A binder for this phosphoesterase from Methanosarcinales faces a chemically mixed site, where nonpolar side chains lie among charges and exposed backbone. Covering nonpolar surface is generally favorable, but polar groups stripped of water need new partners.

Target sequence: MIGILSDSHDNITALETAVDFFNDEKVELVLHAGDVVSPFMAKTLSKLDCPFKISFGNNDGDRITLQKRTSEVGGTAEDFIDIVYRKKRIGMVHGTNQAIVGALIRSDIFDIVISGHTHTPLVNRTKTLHINPGEVSGVLTGKKTVALLDQDELRAEIITL

Starting minibinder: SLYESLTPEHQRAFRRAFERAKRVLEAGESVESAARFFIHKMDQATGGALEPEFLRRLFLRVLQ

Predicted complex (target, then binder):
């Protein structure tokens, strides 16, 4: 079980709620599709019981400090996350340029593609499972959402916090 | 062994932190990143009772 979130935008309280939810669900890995914003958020993410990875978003202005603070707690932050986890290939990008998201999906390289940026939750399956967890912040949609991914069954669920 | 020198409480913390740190390796990260994660989780679980250098050696020993 993988926890997925995005677009937390310095909403510390909402991010803490997401962390508590993922710890209660005992997720094995957390993937953050970007727009964390403040490097201070690495401290909040460090409260996860499992490891985490961040892809940088368009509002992640102090990427050097965010990457450093994330690394200090055993996490990672990069522009593009490409991993194999339990025999599934996962690609994650924030998706500021949506043409890149479309290219990743059409490539047929990835079992799962994760994006953020739009703040709109989406689970769409073609040959590739595409997930947007929506926004943790709730500032654009009024809903604070995350996703749970069963990578073995290629099934995702959007969760309102 | 270094592990056997731990209290039963610290042994329980070790088992949990070690299992979770192995997931850092499974996600394609370095042994160094896994060690940092392990040290951080042990520090949280033990209230800083164990030295980071000791925890690093313990992690690397058991990982072998």
């Amino acid at each position: 079980m993988i926890g997925i979130l995005s677009d937390s935008h310095d909403n510390i309280t909402a991010l803490e709620t997401a962390v508590d939810f993922f710890n209660d669900e005992k997720v094995e890995l957390v993937l953050h599709a970007g727009d964390v914003v403040s490097p201070f958020m690495a401290k909040t993410l460090s409260k996860l019981d499992c490891p985490f990875k961040i892809s940088f978003g368009n509002n992640d202005g102090d990427r050097i400090t965010l990457q450093k603070r994330t690394s200090e707690v055993g996490g990672t932050a990069e522009d593009f996350i490409d991993i194999v986890y339990r025999k599934k290939r996962i690609g994650m990008v924030h998706g500021t340029n949506q043409a890149i998201v479309g290219a990743l999906i059409r490539s047929d390289i990835f079992d799962i593609v994760i994006s953020g940026h739009t703040h709109t939750p989406l689970v769409n399956r073609t040959k590739t499972l595409h997930i947007n967890p929506g926004e943790v912040s709730g500032v654009l949609t009024g809903k604070k959402t995350v996703a749970l991914l069963d990578q073995d069954e290629l099934r995702a669920e959007i969760i309102t916090l | 062994s270094l592990y056997e020198s731990l209290t039963p409480e610290h042994q329980r913390a070790f088992r949990r932190a070690f299992e979770r740190a192995k997931r850092v390796l499974e996600a394609g990260e370095s042994v160094e990143s896994a060690a940092r994660f392990f040290i951080h989780k042990m520090d949280q679980a033990t209230g800083g009772a164990l030295e980071p250098e000791f925890l690093r050696r313990l992690f690397l020993r058991v990982l072998q």

All structures here are computed, and each outcome reflects a model's assessment of the interface rather than a measurement. Each round makes replacements in the best binder so far, the incumbent, and is judged against it.

## Round 1: position 37

Is phenylalanine 37 to isoleucine, in helix 2, predicted to make binding better, worse or the same? Worse. Phe37 rests against target Cys50 and Pro51, whereas the variant cannot be placed reliably. A branched side chain probably cannot reproduce the ring's broad contact.

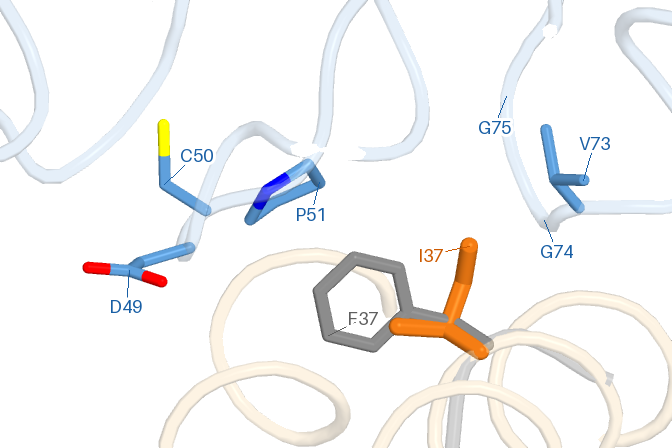
Phenylalanine 37 to isoleucine, overlaid on the earlier pose, with the old side chain gray, the new orange, and target residues including Cys50 and Pro51 blue. Only one of the repeated predictions is pictured each time, with dashes for its possible hydrogen bonds; the text goes by what most predictions agree on, which may be fewer bonds.

## Round 2: position 41

Is lysine 41 to methionine, in helix 2, likely to gain or lose affinity? A loss is predicted. Lys41 hydrogen-bonds to the backbone of target Ser46 and Leu48 and touches Asp49. Methionine cannot donate those bonds, which may explain why no convincing complex emerges.

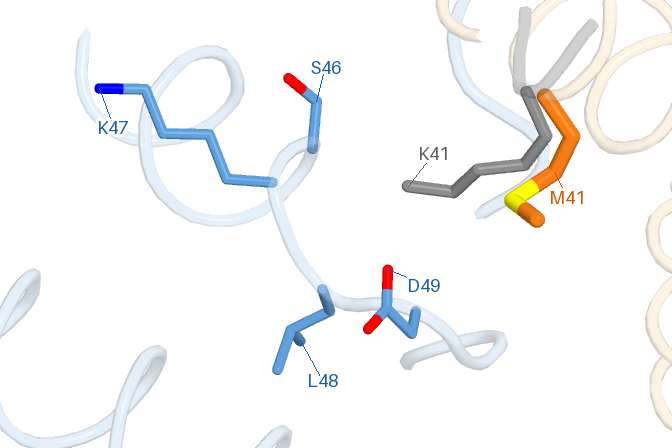
Lysine 41 to methionine, beside target Ser46, Leu48 and Asp49.

## Round 3: position 36

Would arginine 36 to aspartate, in helix 2, disrupt binding? Yes, modelled binding weakens. Arg36 hydrogen-bonds to target Ser71, while the variant's placement is uncertain. Aspartate is much shorter, and its charge may be unwelcome near target Glu72.

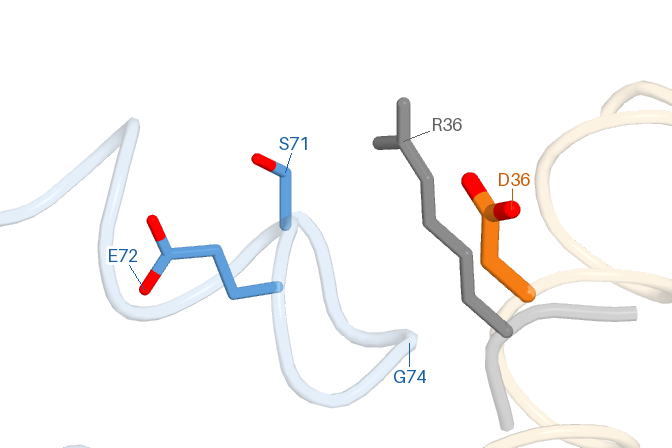
Arginine 36 to aspartate, near target Ser71 and Glu72.

## Round 4: positions 27 and 41

Does alanine 27 to glutamate, in helix 1, with lysine 41 to serine improve binding? No, predicted binding declines. Ala27 only grazes target Leu29, Lys53, Ile83 and Tyr85, and the variant has no dependable pose. Serine is probably too short for lysine's backbone bonds, though glutamate may share the blame.

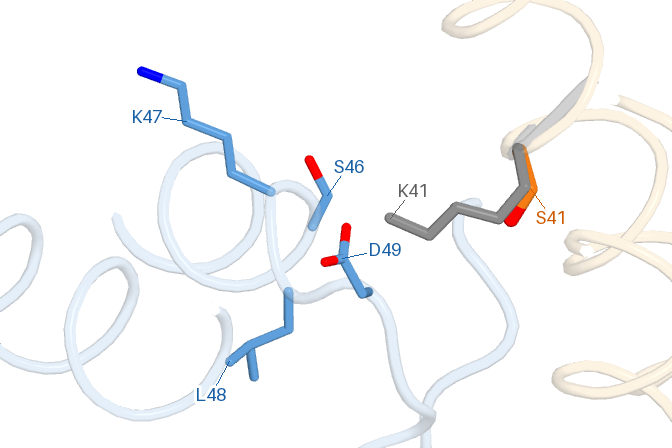
Lysine 41 to serine, overlaid on the earlier pose beside target Ser46 and Leu48.

## Round 5: position 24

Say we change valine 24 to serine in helix 1: gain, loss or no real change? A predicted gain, making this the incumbent. Both residues touch target Pro51, so the local contact does not explain it. The binder may settle differently: its Ala27 meets target Leu29, its Ser33 and Phe37 engage target Gly74, and its Glu29 gives up some packing but escapes the like charge of target Glu78.

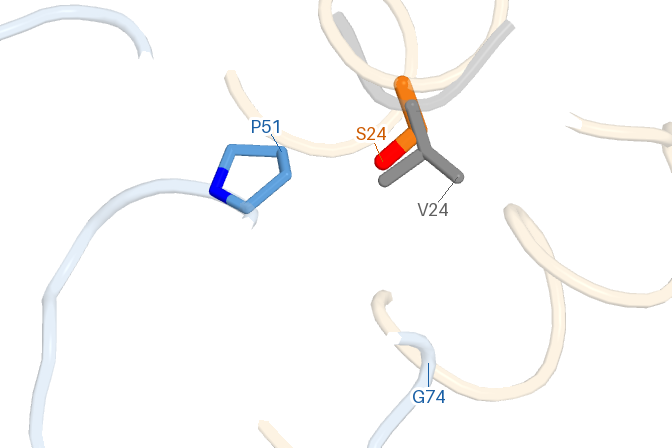
Valine 24 to serine, with target Pro51 and Gly74.

## Round 6: positions 26 and 36

Before we order glutamate 26 to phenylalanine, in helix 1, with arginine 36 to serine, does the pair hurt binding? Yes, predicted binding suffers badly. In the incumbent, Glu26 lies against target Tyr85, and Arg36 bonds to the side chain and backbone of target Ser71. The variant cannot be positioned with confidence, and either replacement could be responsible.

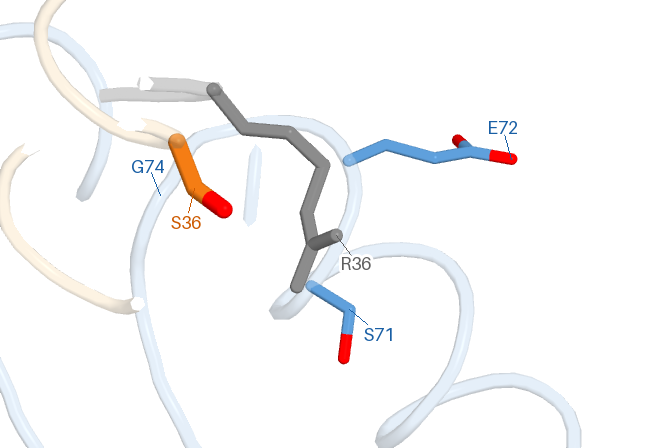
Arginine 36 to serine, near target Ser71 and Glu72.

## Round 7: positions 27 and 40

Is alanine 27 to phenylalanine, with histidine 40 to valine in helix 2, better, worse or the same? Better, by prediction, and both are carried forward. Ala27 reaches only target Leu29, while Phe27 also covers Tyr85. Val40 keeps histidine's contact with target Val73 but forfeits its hydrogen bonds to Ser46. The added aromatic surface plausibly helps, although neither replacement is tested alone.

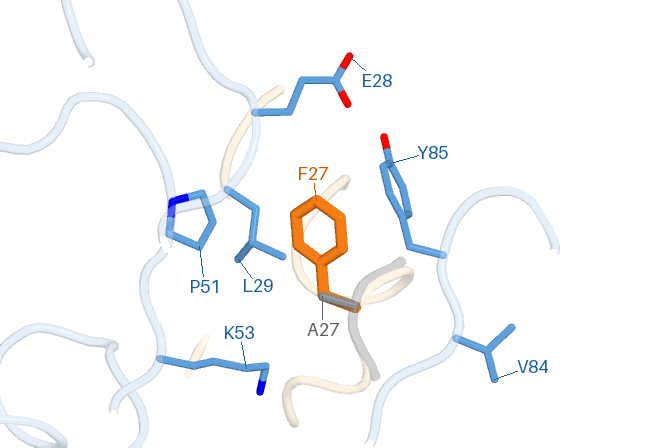
Alanine 27 to phenylalanine, among target Glu28, Leu29 and Tyr85.

## Round 8: positions 20 and 26

Is arginine 20 to asparagine with glutamate 26 to histidine, both in helix 1, likely to gain or lose affinity? Neither: affinity is expected to hold, and the incumbent stays. Asn20 preserves arginine's hydrogen bond to the backbone of target Asp49, and His26 takes over the contact with target Tyr85. Neither original charge seems essential.

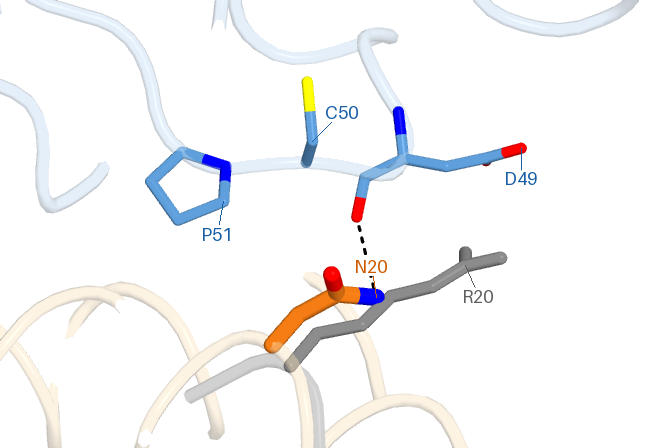
Arginine 20 to asparagine, beside target Asp49, Cys50 and Pro51.

## Round 9: positions 27 and 40

Would phenylalanine 27 to leucine with valine 40 to alanine disrupt binding? Yes, computed binding falls. Leu27 still meets target Leu29 and Tyr85 and adds Pro51, while Ala40 still meets target Val73. These contacts do not readily explain the decline, though smaller side chains may fill the space less well.

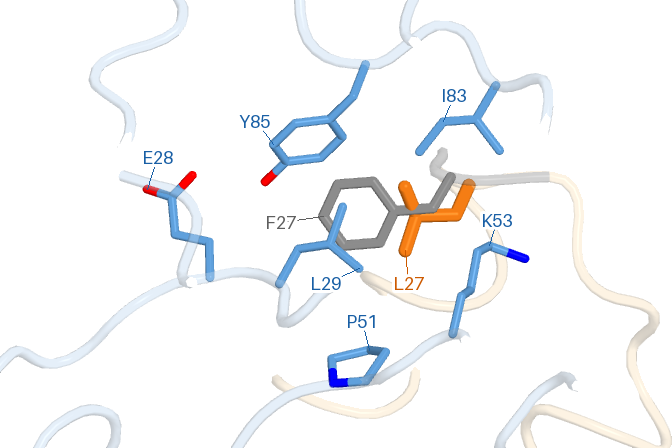
Phenylalanine 27 to leucine, with target Leu29, Pro51 and Tyr85.

## Round 10: position 29

Does glutamate 29 to phenylalanine, in the loop between helices 1 and 2, improve on the incumbent? Yes, predicted binding improves greatly, and the replacement is kept. Binder Glu29 forms a salt bridge with target Lys53 and a hydrogen bond with Thr76. Phe29 instead nestles among target Leu29, Pro51, Phe52, Lys53, Gly75 and Thr76. Burying a ring there apparently outweighs those polar links, which compete with water, and also the bonds that binder Arg36 loses to target Ser71.

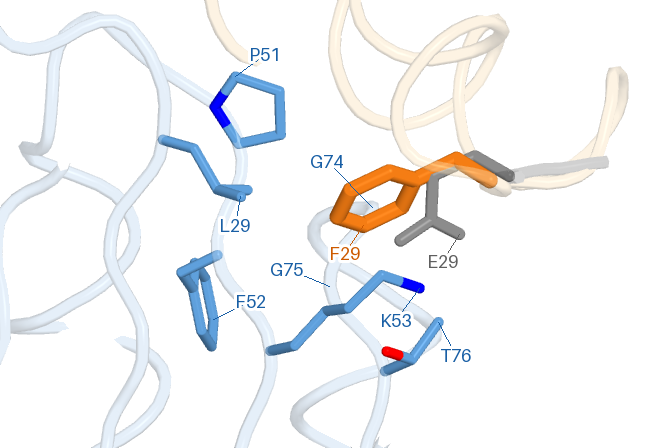
Glutamate 29 to phenylalanine, among target Leu29, Pro51, Phe52, Lys53 and Thr76.

## Round 11: position 41

Suppose we change lysine 41 to threonine: gain, loss or no real change? A predicted loss. Lysine's bonds to the backbone of target Ser46 and Leu48 vanish, and Thr41 makes no lasting contact. Together with the methionine and serine variants, this suggests that the position needs both reach and a hydrogen-bond donor.

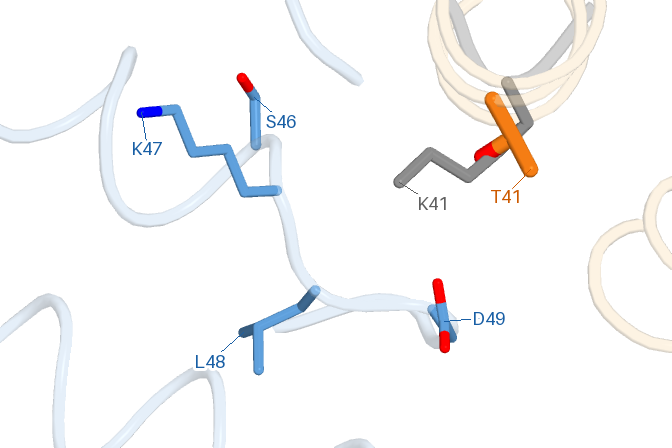
Lysine 41 to threonine, beside target Ser46 and Leu48.

## Round 12: positions 27 and 40

Before ordering phenylalanine 27 to lysine with valine 40 to arginine, should we expect harm? Yes, modelled binding suffers severely. The incumbent's Phe27 lies against target Glu28, Leu29 and Tyr85, and its Val40 against target Val73. The variant yields no trustworthy arrangement, perhaps because charges are costly to bury on these largely nonpolar surfaces.

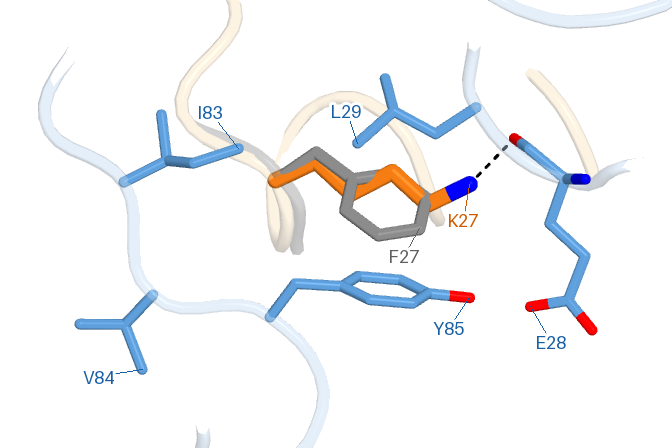
Phenylalanine 27 to lysine, near target Glu28, Leu29 and Tyr85.

## Round 13: position 20

Is arginine 20 to lysine better, worse or the same for binding? About the same in the prediction, so the incumbent stands. Lys20 still touches target Asp49 but lacks arginine's hydrogen bond to its backbone, suggesting that this bond contributes little.

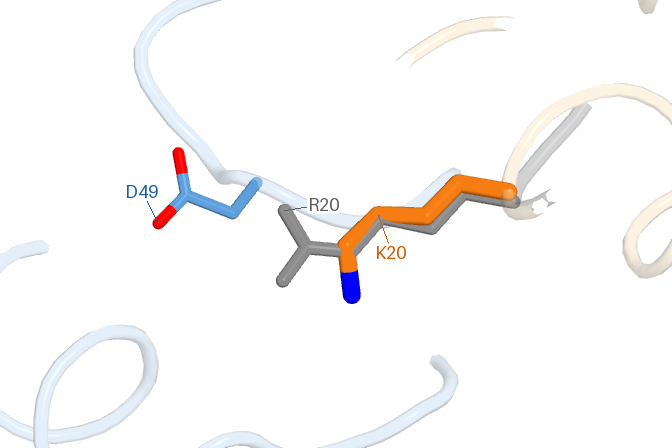
Arginine 20 to lysine, beside target Asp49.

## Round 14: positions 20 and 40

Is arginine 20 to proline with valine 40 to threonine likely to gain or lose affinity? A gain is predicted, and both join the incumbent. Pro20 gives up the bond to target Asp49 and scarcely reaches the surface, while Thr40, shaped much like valine, stays on target Val73. Binder Lys41 gains a salt bridge with target Asp49, and binder Arg36 regains its bonds to target Ser71. The benefit may therefore be indirect, and cannot be assigned to either replacement.

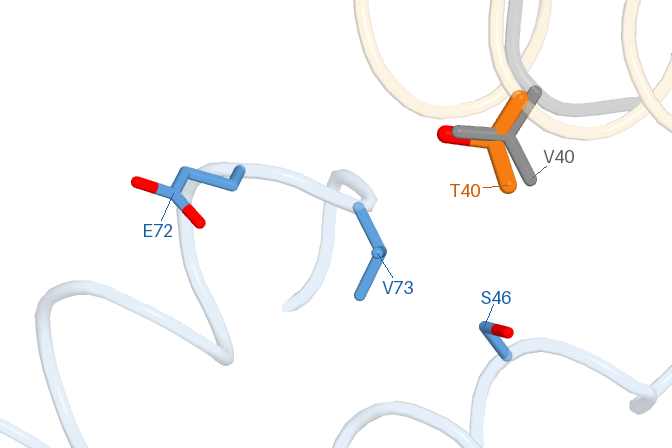
Valine 40 to threonine, with target Ser46, Glu72 and Val73.

## Round 15: position 37

Would phenylalanine 37 to valine disrupt binding? Yes, predicted binding drops sharply. Phe37 spans target Asp49, Cys50 and Pro51, whereas Val37 touches only target Gly74, and binder Arg36 lets go of target Ser71. As with isoleucine, a smaller branched side chain seems a poor substitute for the ring.

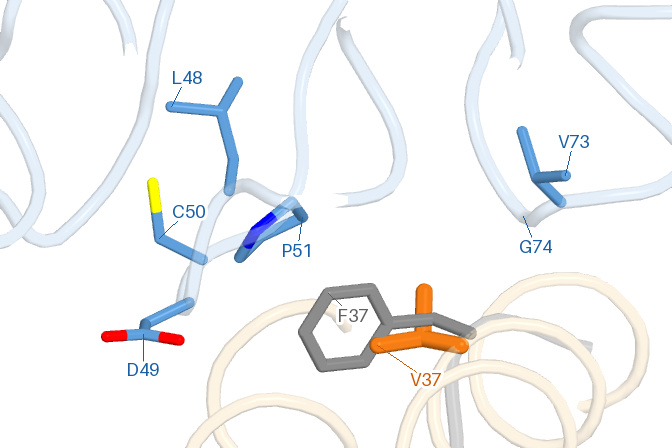
Phenylalanine 37 to valine, among target Asp49, Cys50, Pro51 and Gly74.

## Round 16: positions 26 and 29

Does glutamate 26 to phenylalanine with phenylalanine 29 to tyrosine improve binding? No, computed binding declines steeply. Phe26 keeps the contact with target Tyr85. Tyr29 adds hydrogen bonds to the backbone of target Phe52 and Gly74 but no longer packs against target Leu29 or Phe52. The hydroxyl may shift the ring unfavorably, yet Phe26 also features in the large loss of round 6, so the cause remains open.

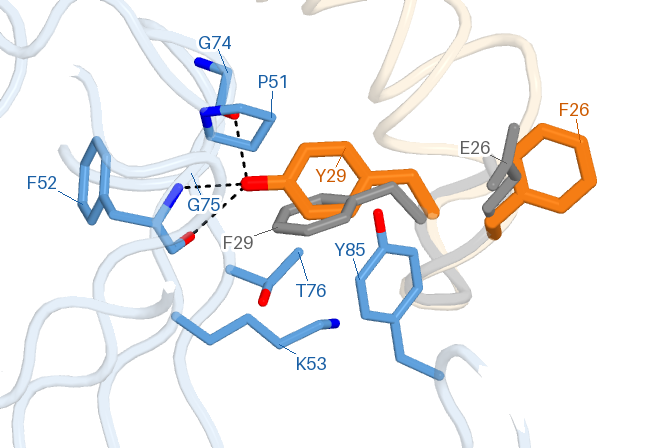
Phenylalanine 29 to tyrosine and glutamate 26 to phenylalanine, with target Phe52, Gly74 and Tyr85.

## What the target wants

The best design comes from round 14. It carries Pro20, Ser24, Phe27, Phe29 and Thr40, has a confidently modelled interface, and is predicted to bind far better than the start.

Its sequence: SLYESLTPEHQRAFRRAFEPAKRSLEFGFSVESAARFFITKMDQATGGALEPEFLRRLFLRVLQ

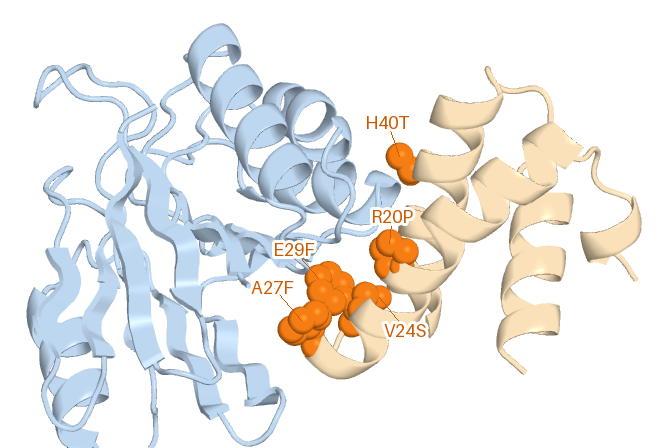
The whole complex, with the target pale blue, the binder pale orange and side chains that differ from the start as orange spheres.

The predictions favor a core of binder phenylalanines: Phe29 in the patch around target Pro51, Phe52 and Lys53, Phe37 over target Cys50 and Pro51, and Phe27 against target Leu29 and Tyr85. Beside these, they favor long hydrogen-bond donors, with Lys41 reaching the backbone of target Ser46 and Leu48, and Arg36 reaching target Ser71.

Serine is preferred over valine at binder position 24, and position 20 is tolerant. Threonine or valine at 40 appears to suit target Val73, although the evidence for positions 27 and 40 comes only from paired replacements.

The predictions disfavor smaller branched residues at 37, aspartate at 36, and short or nonpolar residues at 41. Less certainly, they warn against shrinking Phe27 and Val40 or making them charged, and against phenylalanine at 26 or tyrosine at 29.